# A nanobody interface with the sulfurtransferase subunit TusB

A tyrosine on one strand of TusB offers a binder both an aromatic face to lean on and a hydroxyl for hydrogen bonding. Beside it lie a helix bearing alanine and leucine, a threonine-bearing strand and a methionine–proline loop. This surface of TusB, a sulfurtransferase complex subunit from Denitrificimonas caeni, is the target of the 113-residue nanobody examined here. All structures and outcomes come from computational prediction, and none is a laboratory measurement.

Target sequence: MTTLHILNAAAAQSTQLQSCLRFLSAEDAILLCGEAVQALRAQSLAAQQLLACEQTYALYALEEDVLARGIDATAMPVTLVDYPAFVALTLTYTRVNSWT

Starting nanobody: DVQLQASGGGSVQAGGSLRLSCVASQNISNLIEMGWYRQVPGSQRERVALIDSRNSHYAGSVEGRFTISRDNAKNSIYLQMNNLKPEDSAVYYCRAVGGGIYWGQGTQVTVSS

Folding the sequences together gives this model.
Amino acid sequence: MTTLHILNAAAAQSTQLQSCLRFLSAEDAILLCGEAVQALRAQSLAAQQLLACEQTYALYALEEDVLARGIDATAMPVTLVDYPAFVALTLTYTRVNSWT
Amino acid sequence: DVQLQASGGGSVQAGGSLRLSCVASQNISNLIEMGWYRQVPGSQRERVALIDSRNSHYAGSVEGRFTISRDNAKNSIYLQMNNLKPEDSAVYYCRAVGGGIYWGQGTQVTVSS
């Protein structure tokens, strides 16, 4: 049983990232979109939290949102996805949980 | 469904090298990502390396020693493991994501001190 966790708000304005990380199960995924992609900025507190998590999870981000904000995500273990791949991810995982 | 066949495991002395291969039954250019994971009995699988069409990423414990690569023409990914340490001993699994989550059968890596 695998869950795709979708985050769309900046970590500084929300406890959602911390809550999501606490609820992760092994082989879950996190997808960042909207302002949540700011968590991919190297040296940010949010990036450190994503890297420090003990649970094994897959990390995705909507490419359009990353590019629009000029974020260099090459240091992060993130796979950038376009909208068709995003839709495929929502069908790949058995549950989808949106953290709005 | 994507079938994944992993190979290349074996026994080696510390400081040695091994190269793992994973062949997919379908065109890997359509997959969202692939990667290598490893598991020691009694622990959960841990991520070792990831690769997609643009980037690769590594666990901190293997960075600088392991290299993941992809050959779309052969529908394969590889893991070149150099300067192996006893703590690298595990069953290594290939994983793919795209239309589903697919795991290969494991290949055992054993590093003797």

Residues are numbered sequentially along each chain, without an antibody numbering scheme. Mutations are always in the nanobody, and each variant is compared with the parent sequence, meaning the best design up to that point.

## The edge of CDR2

The first variant, Y58L, replaces a CDR2 tyrosine that has no lasting contact with the target. The mutation is predicted to improve binding and enters the parent sequence. Leucine makes no steady contact either, but the nearby framework rearranges. Nanobody Glu46 and Arg47 engage target Gln55, and Arg47 bonds to the backbone of target Glu54, while nanobody Tyr37 and Arg45 release target Thr56. The benefit is probably indirect, arising from how the framework settles.

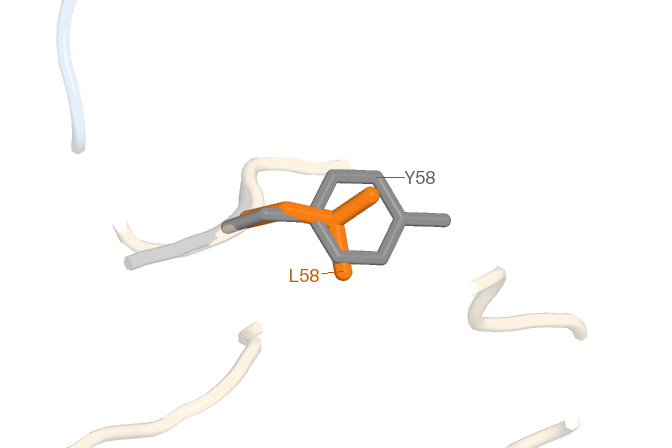
Y58L, with no target residue near enough to draw; in the close-ups the old side chain is gray, the new one orange and target residues blue. Throughout, dashed lines are the polar contacts of just the one model drawn; the text goes by what most predictions agree on, which may be fewer bonds.

## Around target Tyr60 and Thr79

In E33D/V97F, both CDR1 and CDR3 change. Nanobody Glu33 rests against target Tyr60 and hydrogen-bonds to Thr79, while nanobody Val97 only grazes target Tyr60, Leu89 and Thr92. Together the mutations are predicted to improve binding, and both are carried forward. The shorter Asp33 keeps the bond to Thr79 and lies against it, and Phe97 packs against Tyr60 and Leu89. Nanobody Arg95 also gains a hydrogen bond to target Tyr60, and nanobody Arg45 a salt bridge to target Glu27. The ring plausibly fills space that valine leaves empty, although the credit cannot be divided between the mutations.

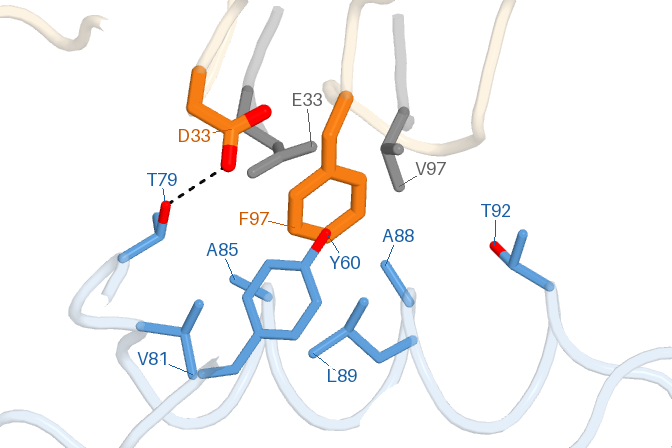
E33D/V97F beside target Tyr60, Thr79, Ala85, Ala88 and Leu89.

L50M/R95M alters the CDR2 leucine that lies on target Pro77 and the CDR3 arginine bonded to target Tyr60. The pair is predicted to impair binding severely, and no reliable binding mode emerges. Methionine cannot reproduce arginine's charge or hydrogen bonding, which may matter, but the change at position 50 could also be responsible.

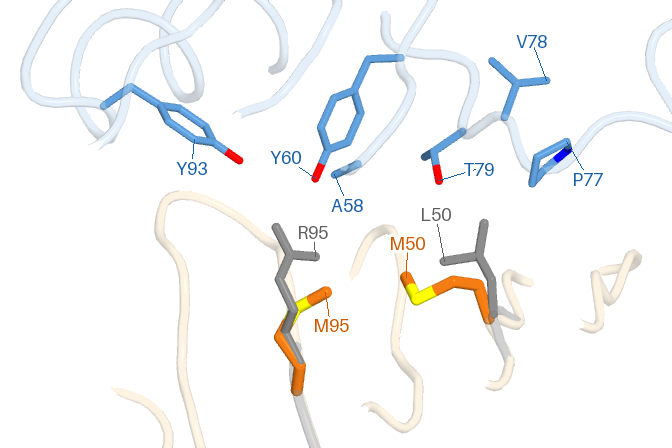
L50M/R95M laid onto the parent's pose, near target Tyr60, Pro77, Val78 and Tyr93.

## The target loop at Met76 and Pro77

Nanobody His57, in CDR2, hydrogen-bonds to target Glu54 and rests on Met76 and Pro77. H57I/F97V replaces it and also removes the ring that meets target Tyr60 and Leu89. This combination is predicted to impair binding greatly. Ile57 touches target Pro77 and Val78 but cannot bond to Glu54, Val97 hardly reaches its neighbours, and nanobody Asp33 switches from target Thr79 to Tyr60. Either mutation could account for the decline.

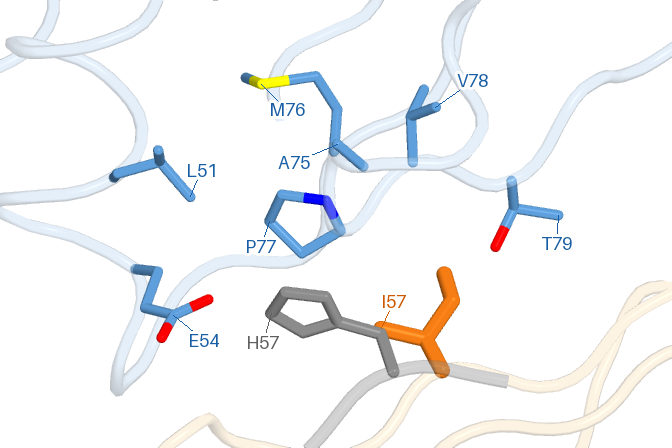
H57I from the H57I/F97V variant, with target Glu54, Met76, Pro77 and Val78.

H57W alone puts a larger ring in place of the histidine between target Glu54 and the loop. Here too, the mutation is predicted to impair binding sharply. Tryptophan lies against Glu54 and Pro77 but loses the hydrogen bond and the contact with Met76, suggesting that bulk cannot replace a well-placed polar ring.

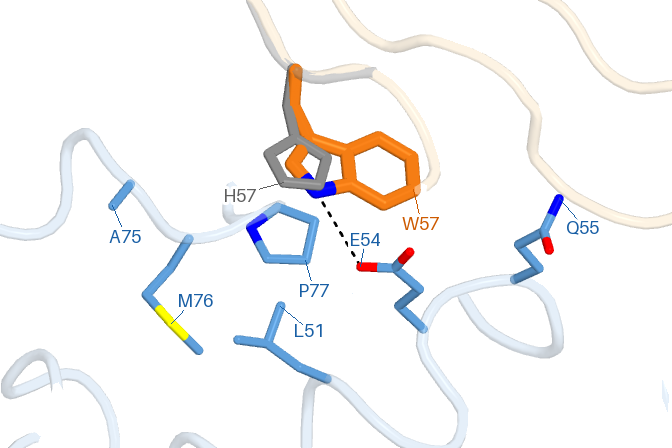
H57W among target Glu54, Gln55, Met76 and Pro77.

H57Y/G100H combines another substitution of that histidine with one at a CDR3 glycine that just brushes target Thr92. The variant is predicted to impair binding by a wide margin. Yet Tyr57 keeps the bond to target Glu54 and touches Ala75, Met76 and Pro77, while His100 still only brushes Thr92. The contacts do not explain the result, and neither mutation can be singled out.

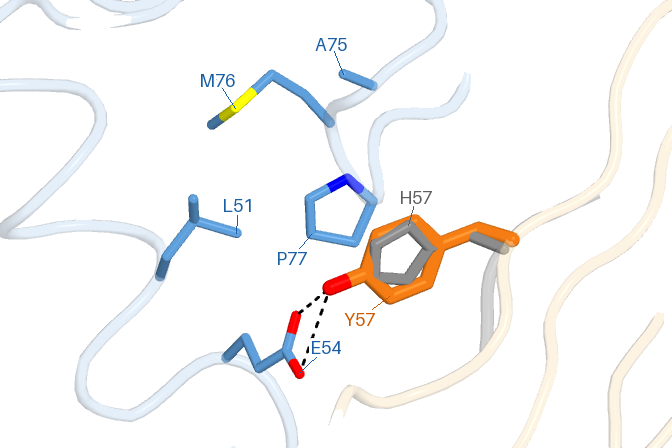
H57Y from the H57Y/G100H variant, with target Glu54, Ala75, Met76 and Pro77.

## The margins of the site

A59L enlarges a CDR2 alanine that sits against target Gln55. Predicted binding is essentially unchanged, so the parent sequence stands. Leucine reaches target Glu54 as well, and nanobody Arg47 gains a salt bridge to that glutamate. However, a backbone hydrogen bond from Arg47 to Gln55 is lost, as is one from nanobody Gly60 to Glu54. The gains and losses may simply cancel.

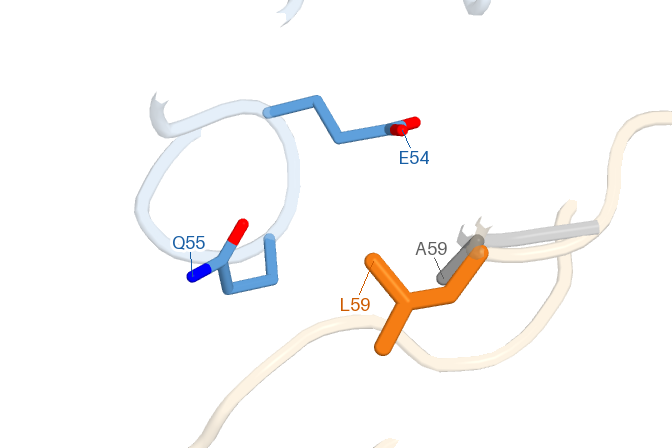
A59L next to target Glu54 and Gln55.

N30R places a positive charge in CDR1, where the asparagine has no persistent partner on the target. The mutation is predicted to leave binding about the same and is not retained. Arginine finds no partner either, as would be expected outside the interface.

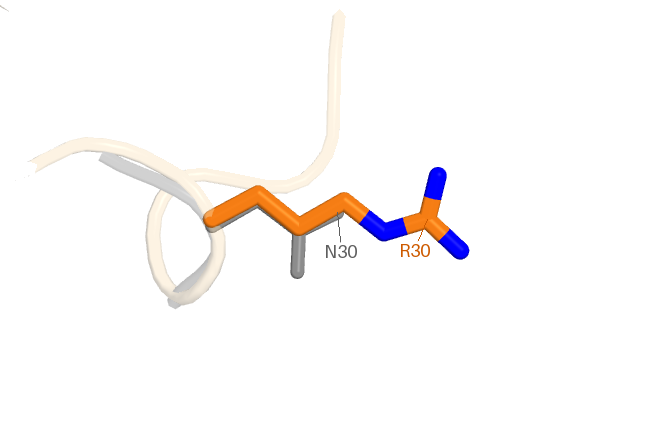
N30R, with no target residue close enough to be shown.

## From the loop to the strands and helix

With H57V, a small branched side chain replaces the histidine that contacts target Glu54, Met76 and Pro77. The change is predicted to impair binding severely, and the complex cannot be modelled with confidence. Valine probably lacks both the reach and the polarity to span the glutamate and the loop.

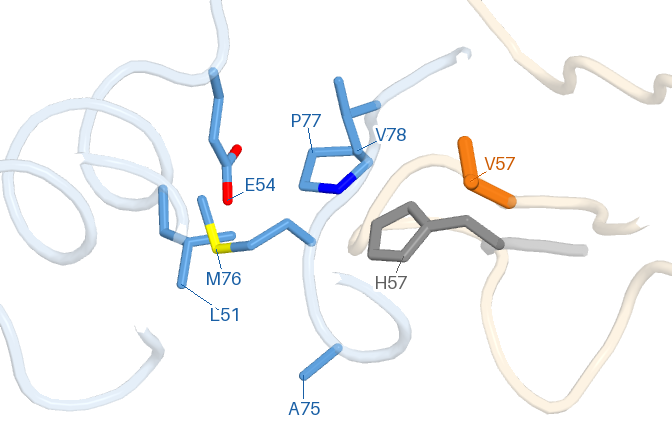
H57V near target Glu54, Met76, Pro77 and Val78.

R95Y exchanges the arginine bonded to target Tyr60 for an aromatic residue. It is predicted to impair binding heavily, again leaving no dependable pose. Because this mutation stands alone, it shows that position 95 is sensitive in its own right. Arginine's long, flexible, charged side chain may reach Tyr60 in a way that a rigid ring cannot.

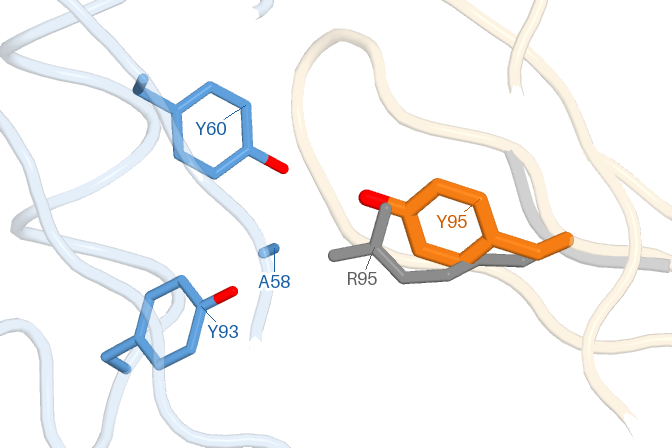
R95Y superimposed on the parent's pose, with target Ala58, Tyr60 and Tyr93.

D33N removes the charge, but keeps the shape, of the aspartate that touches and hydrogen-bonds to target Thr79. This small chemical step is predicted to impair binding drastically, and no trustworthy arrangement of the complex is found. The carboxylate itself seems to matter, perhaps because it accepts a hydrogen bond from threonine more strongly than an amide does.

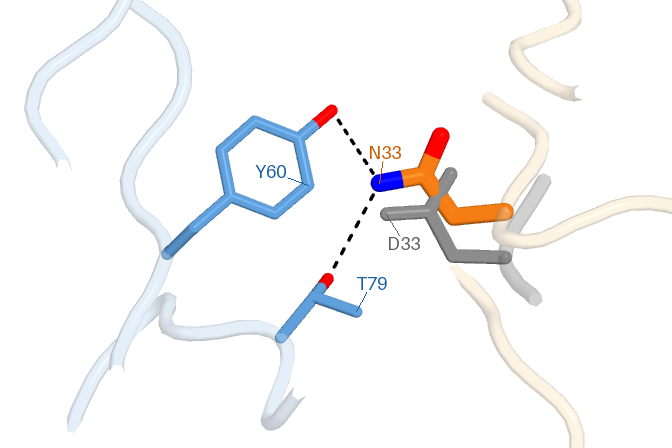
D33N beside target Tyr60 and Thr79.

F97L substitutes an aliphatic side chain for the ring lying on target Tyr60 and Leu89. The substitution is predicted to impair binding greatly. Leucine still touches both residues, but more distant contacts disappear, including the salt bridge from nanobody Arg45 to target Glu27 and the backbone bond from nanobody Gly60 to target Glu54. The broad, flat ring may help set the angle of the whole nanobody.

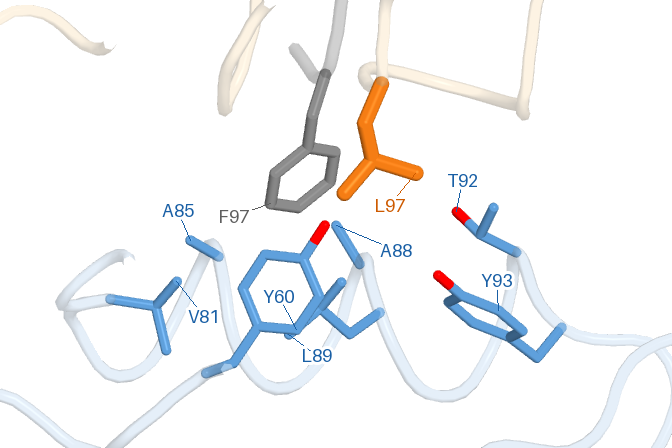
F97L among target Tyr60, Ala85, Ala88, Leu89 and Thr92.

In D33S, a short hydroxyl side chain replaces the aspartate bonded to target Thr79. This is predicted to impair binding, though less severely than asparagine. Serine scarcely reaches Thr79 and the hydrogen bond is gone. Both results fit a preference for an acid, but the contacts do not reveal why serine is the milder change.

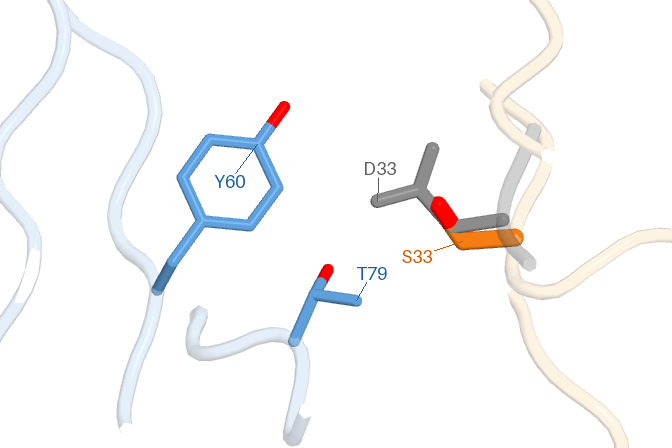
D33S with target Tyr60 and Thr79.

## CDR2 along the Thr79 strand

Nanobody Asp52 makes only glancing contact with target Thr79 in the parent sequence, and D52T replaces it with a neutral, branched residue. The mutation is predicted to improve binding and is carried forward. Thr52 packs against Thr79, nanobody Leu50 gains contact with target Val78, and nanobody His57 adds a hydrogen bond to the backbone of target Ala75. Threonine's methyl group, together with the removal of a charge near nanobody Asp33, may let CDR2 sit closer.

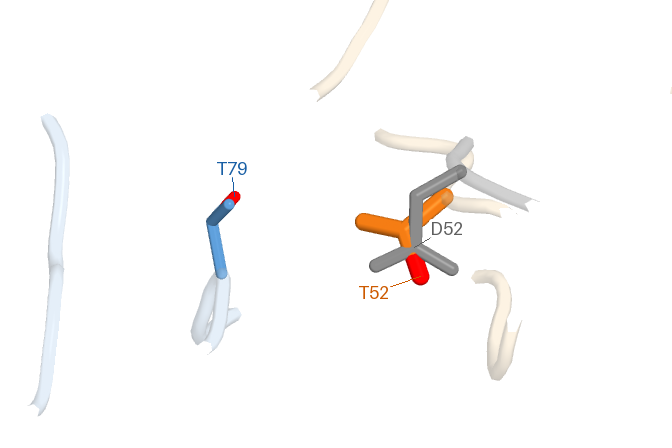
D52T beside target Thr79.

H57W is now tested alongside Thr52, where the histidine bonds to target Glu54 and the Ala75 backbone and covers Met76 and Pro77. It is again predicted to impair binding, although by less than before. Tryptophan preserves the loop contacts but loses the bond to Glu54, and nanobody Thr52 comes away from target Thr79. The larger ring apparently cannot satisfy the loop and the glutamate together.

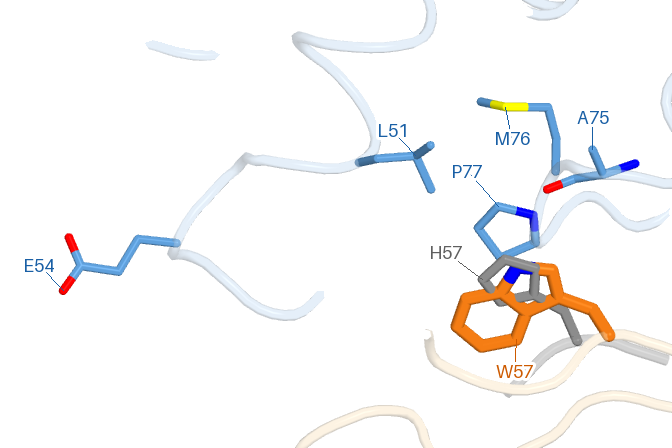
H57W in the Thr52 background, with target Glu54, Ala75, Met76 and Pro77.

R54H removes the CDR2 arginine that forms a salt bridge with target Glu63. Little change in binding is predicted, and the parent sequence keeps arginine. Histidine makes no steady contact, so the bridge appears to contribute little, as is common for ion pairs exposed to water.

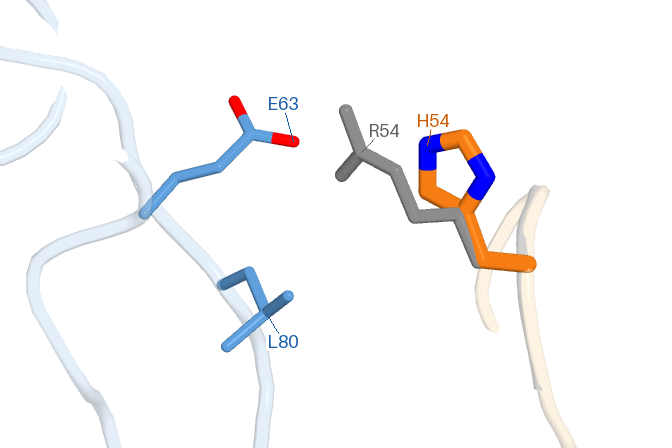
R54H near target Glu63 and Leu80.

## CDR3 against the Leu89 helix

F97I puts a β-branched side chain in place of the phenylalanine, which now contacts target Tyr60, Ala88 and Leu89. The mutation is predicted to impair binding severely. Isoleucine makes only marginal contact with target Tyr60, Leu89 and Tyr93. The salt bridge from nanobody Arg45 to target Glu27 is also lost, as it is with leucine, so hydrophobicity without the ring's size and shape seems insufficient.

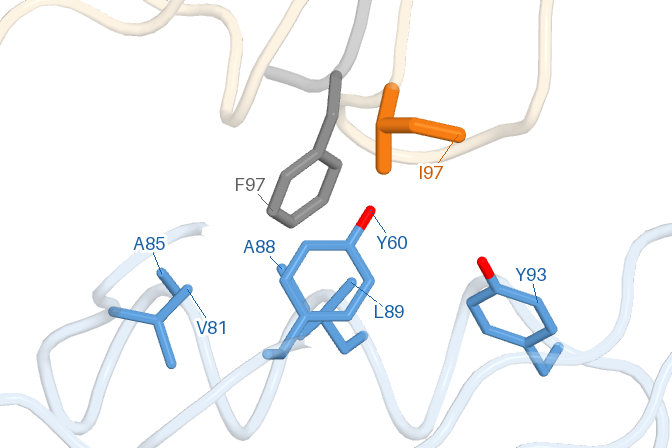
F97I among target Tyr60, Ala88, Leu89 and Tyr93.

## What the TusB surface asks of a binder

The best design carries E33D/D52T/Y58L/V97F. It has a confidently modelled interface and is predicted to bind far better than the starting nanobody.

Final nanobody: DVQLQASGGGSVQAGGSLRLSCVASQNISNLIDMGWYRQVPGSQRERVALITSRNSHLAGSVEGRFTISRDNAKNSIYLQMNNLKPEDSAVYYCRAFGGGIYWGQGTQVTVSS

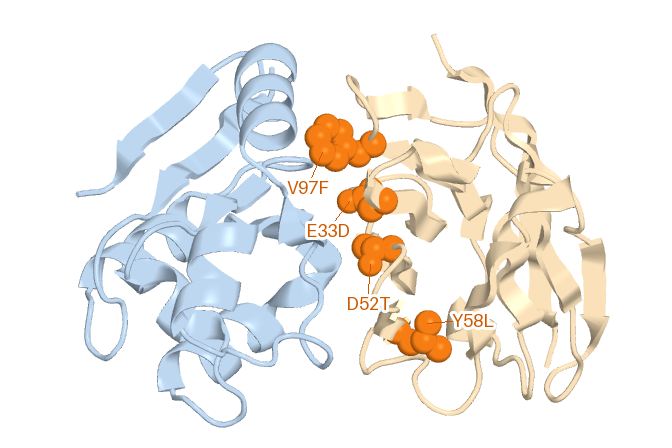
The whole final complex, with the target pale blue, the nanobody pale orange and the side chains that differ from the start as orange spheres.

The predictions favor an interface organized around target Tyr60. Phenylalanine at nanobody position 97 lies against this tyrosine and the helix bearing Ala88 and Leu89, while arginine at position 95 hydrogen-bonds to target Tyr60 and Tyr93. Target Thr79 is best served by an aspartate at nanobody position 33 and a threonine at position 52. At nanobody position 57, histidine's compact polar ring links target Glu54 to the loop from Ala75 to Pro77. Leucine is preferred to tyrosine at nanobody position 58, apparently indirectly, and framework residues 44 to 47 extend the interface to target Ala26, Glu27 and Gln55.

In the nanobody, the predictions argue against smaller aliphatic residues at position 97, neutral replacements for Asp33, tyrosine at position 95, and valine or tryptophan at position 57. Positions 30, 54 and 59 tolerate the substitutions tried, but neither extra charge at 30 nor extra bulk at 59 brings a predicted benefit.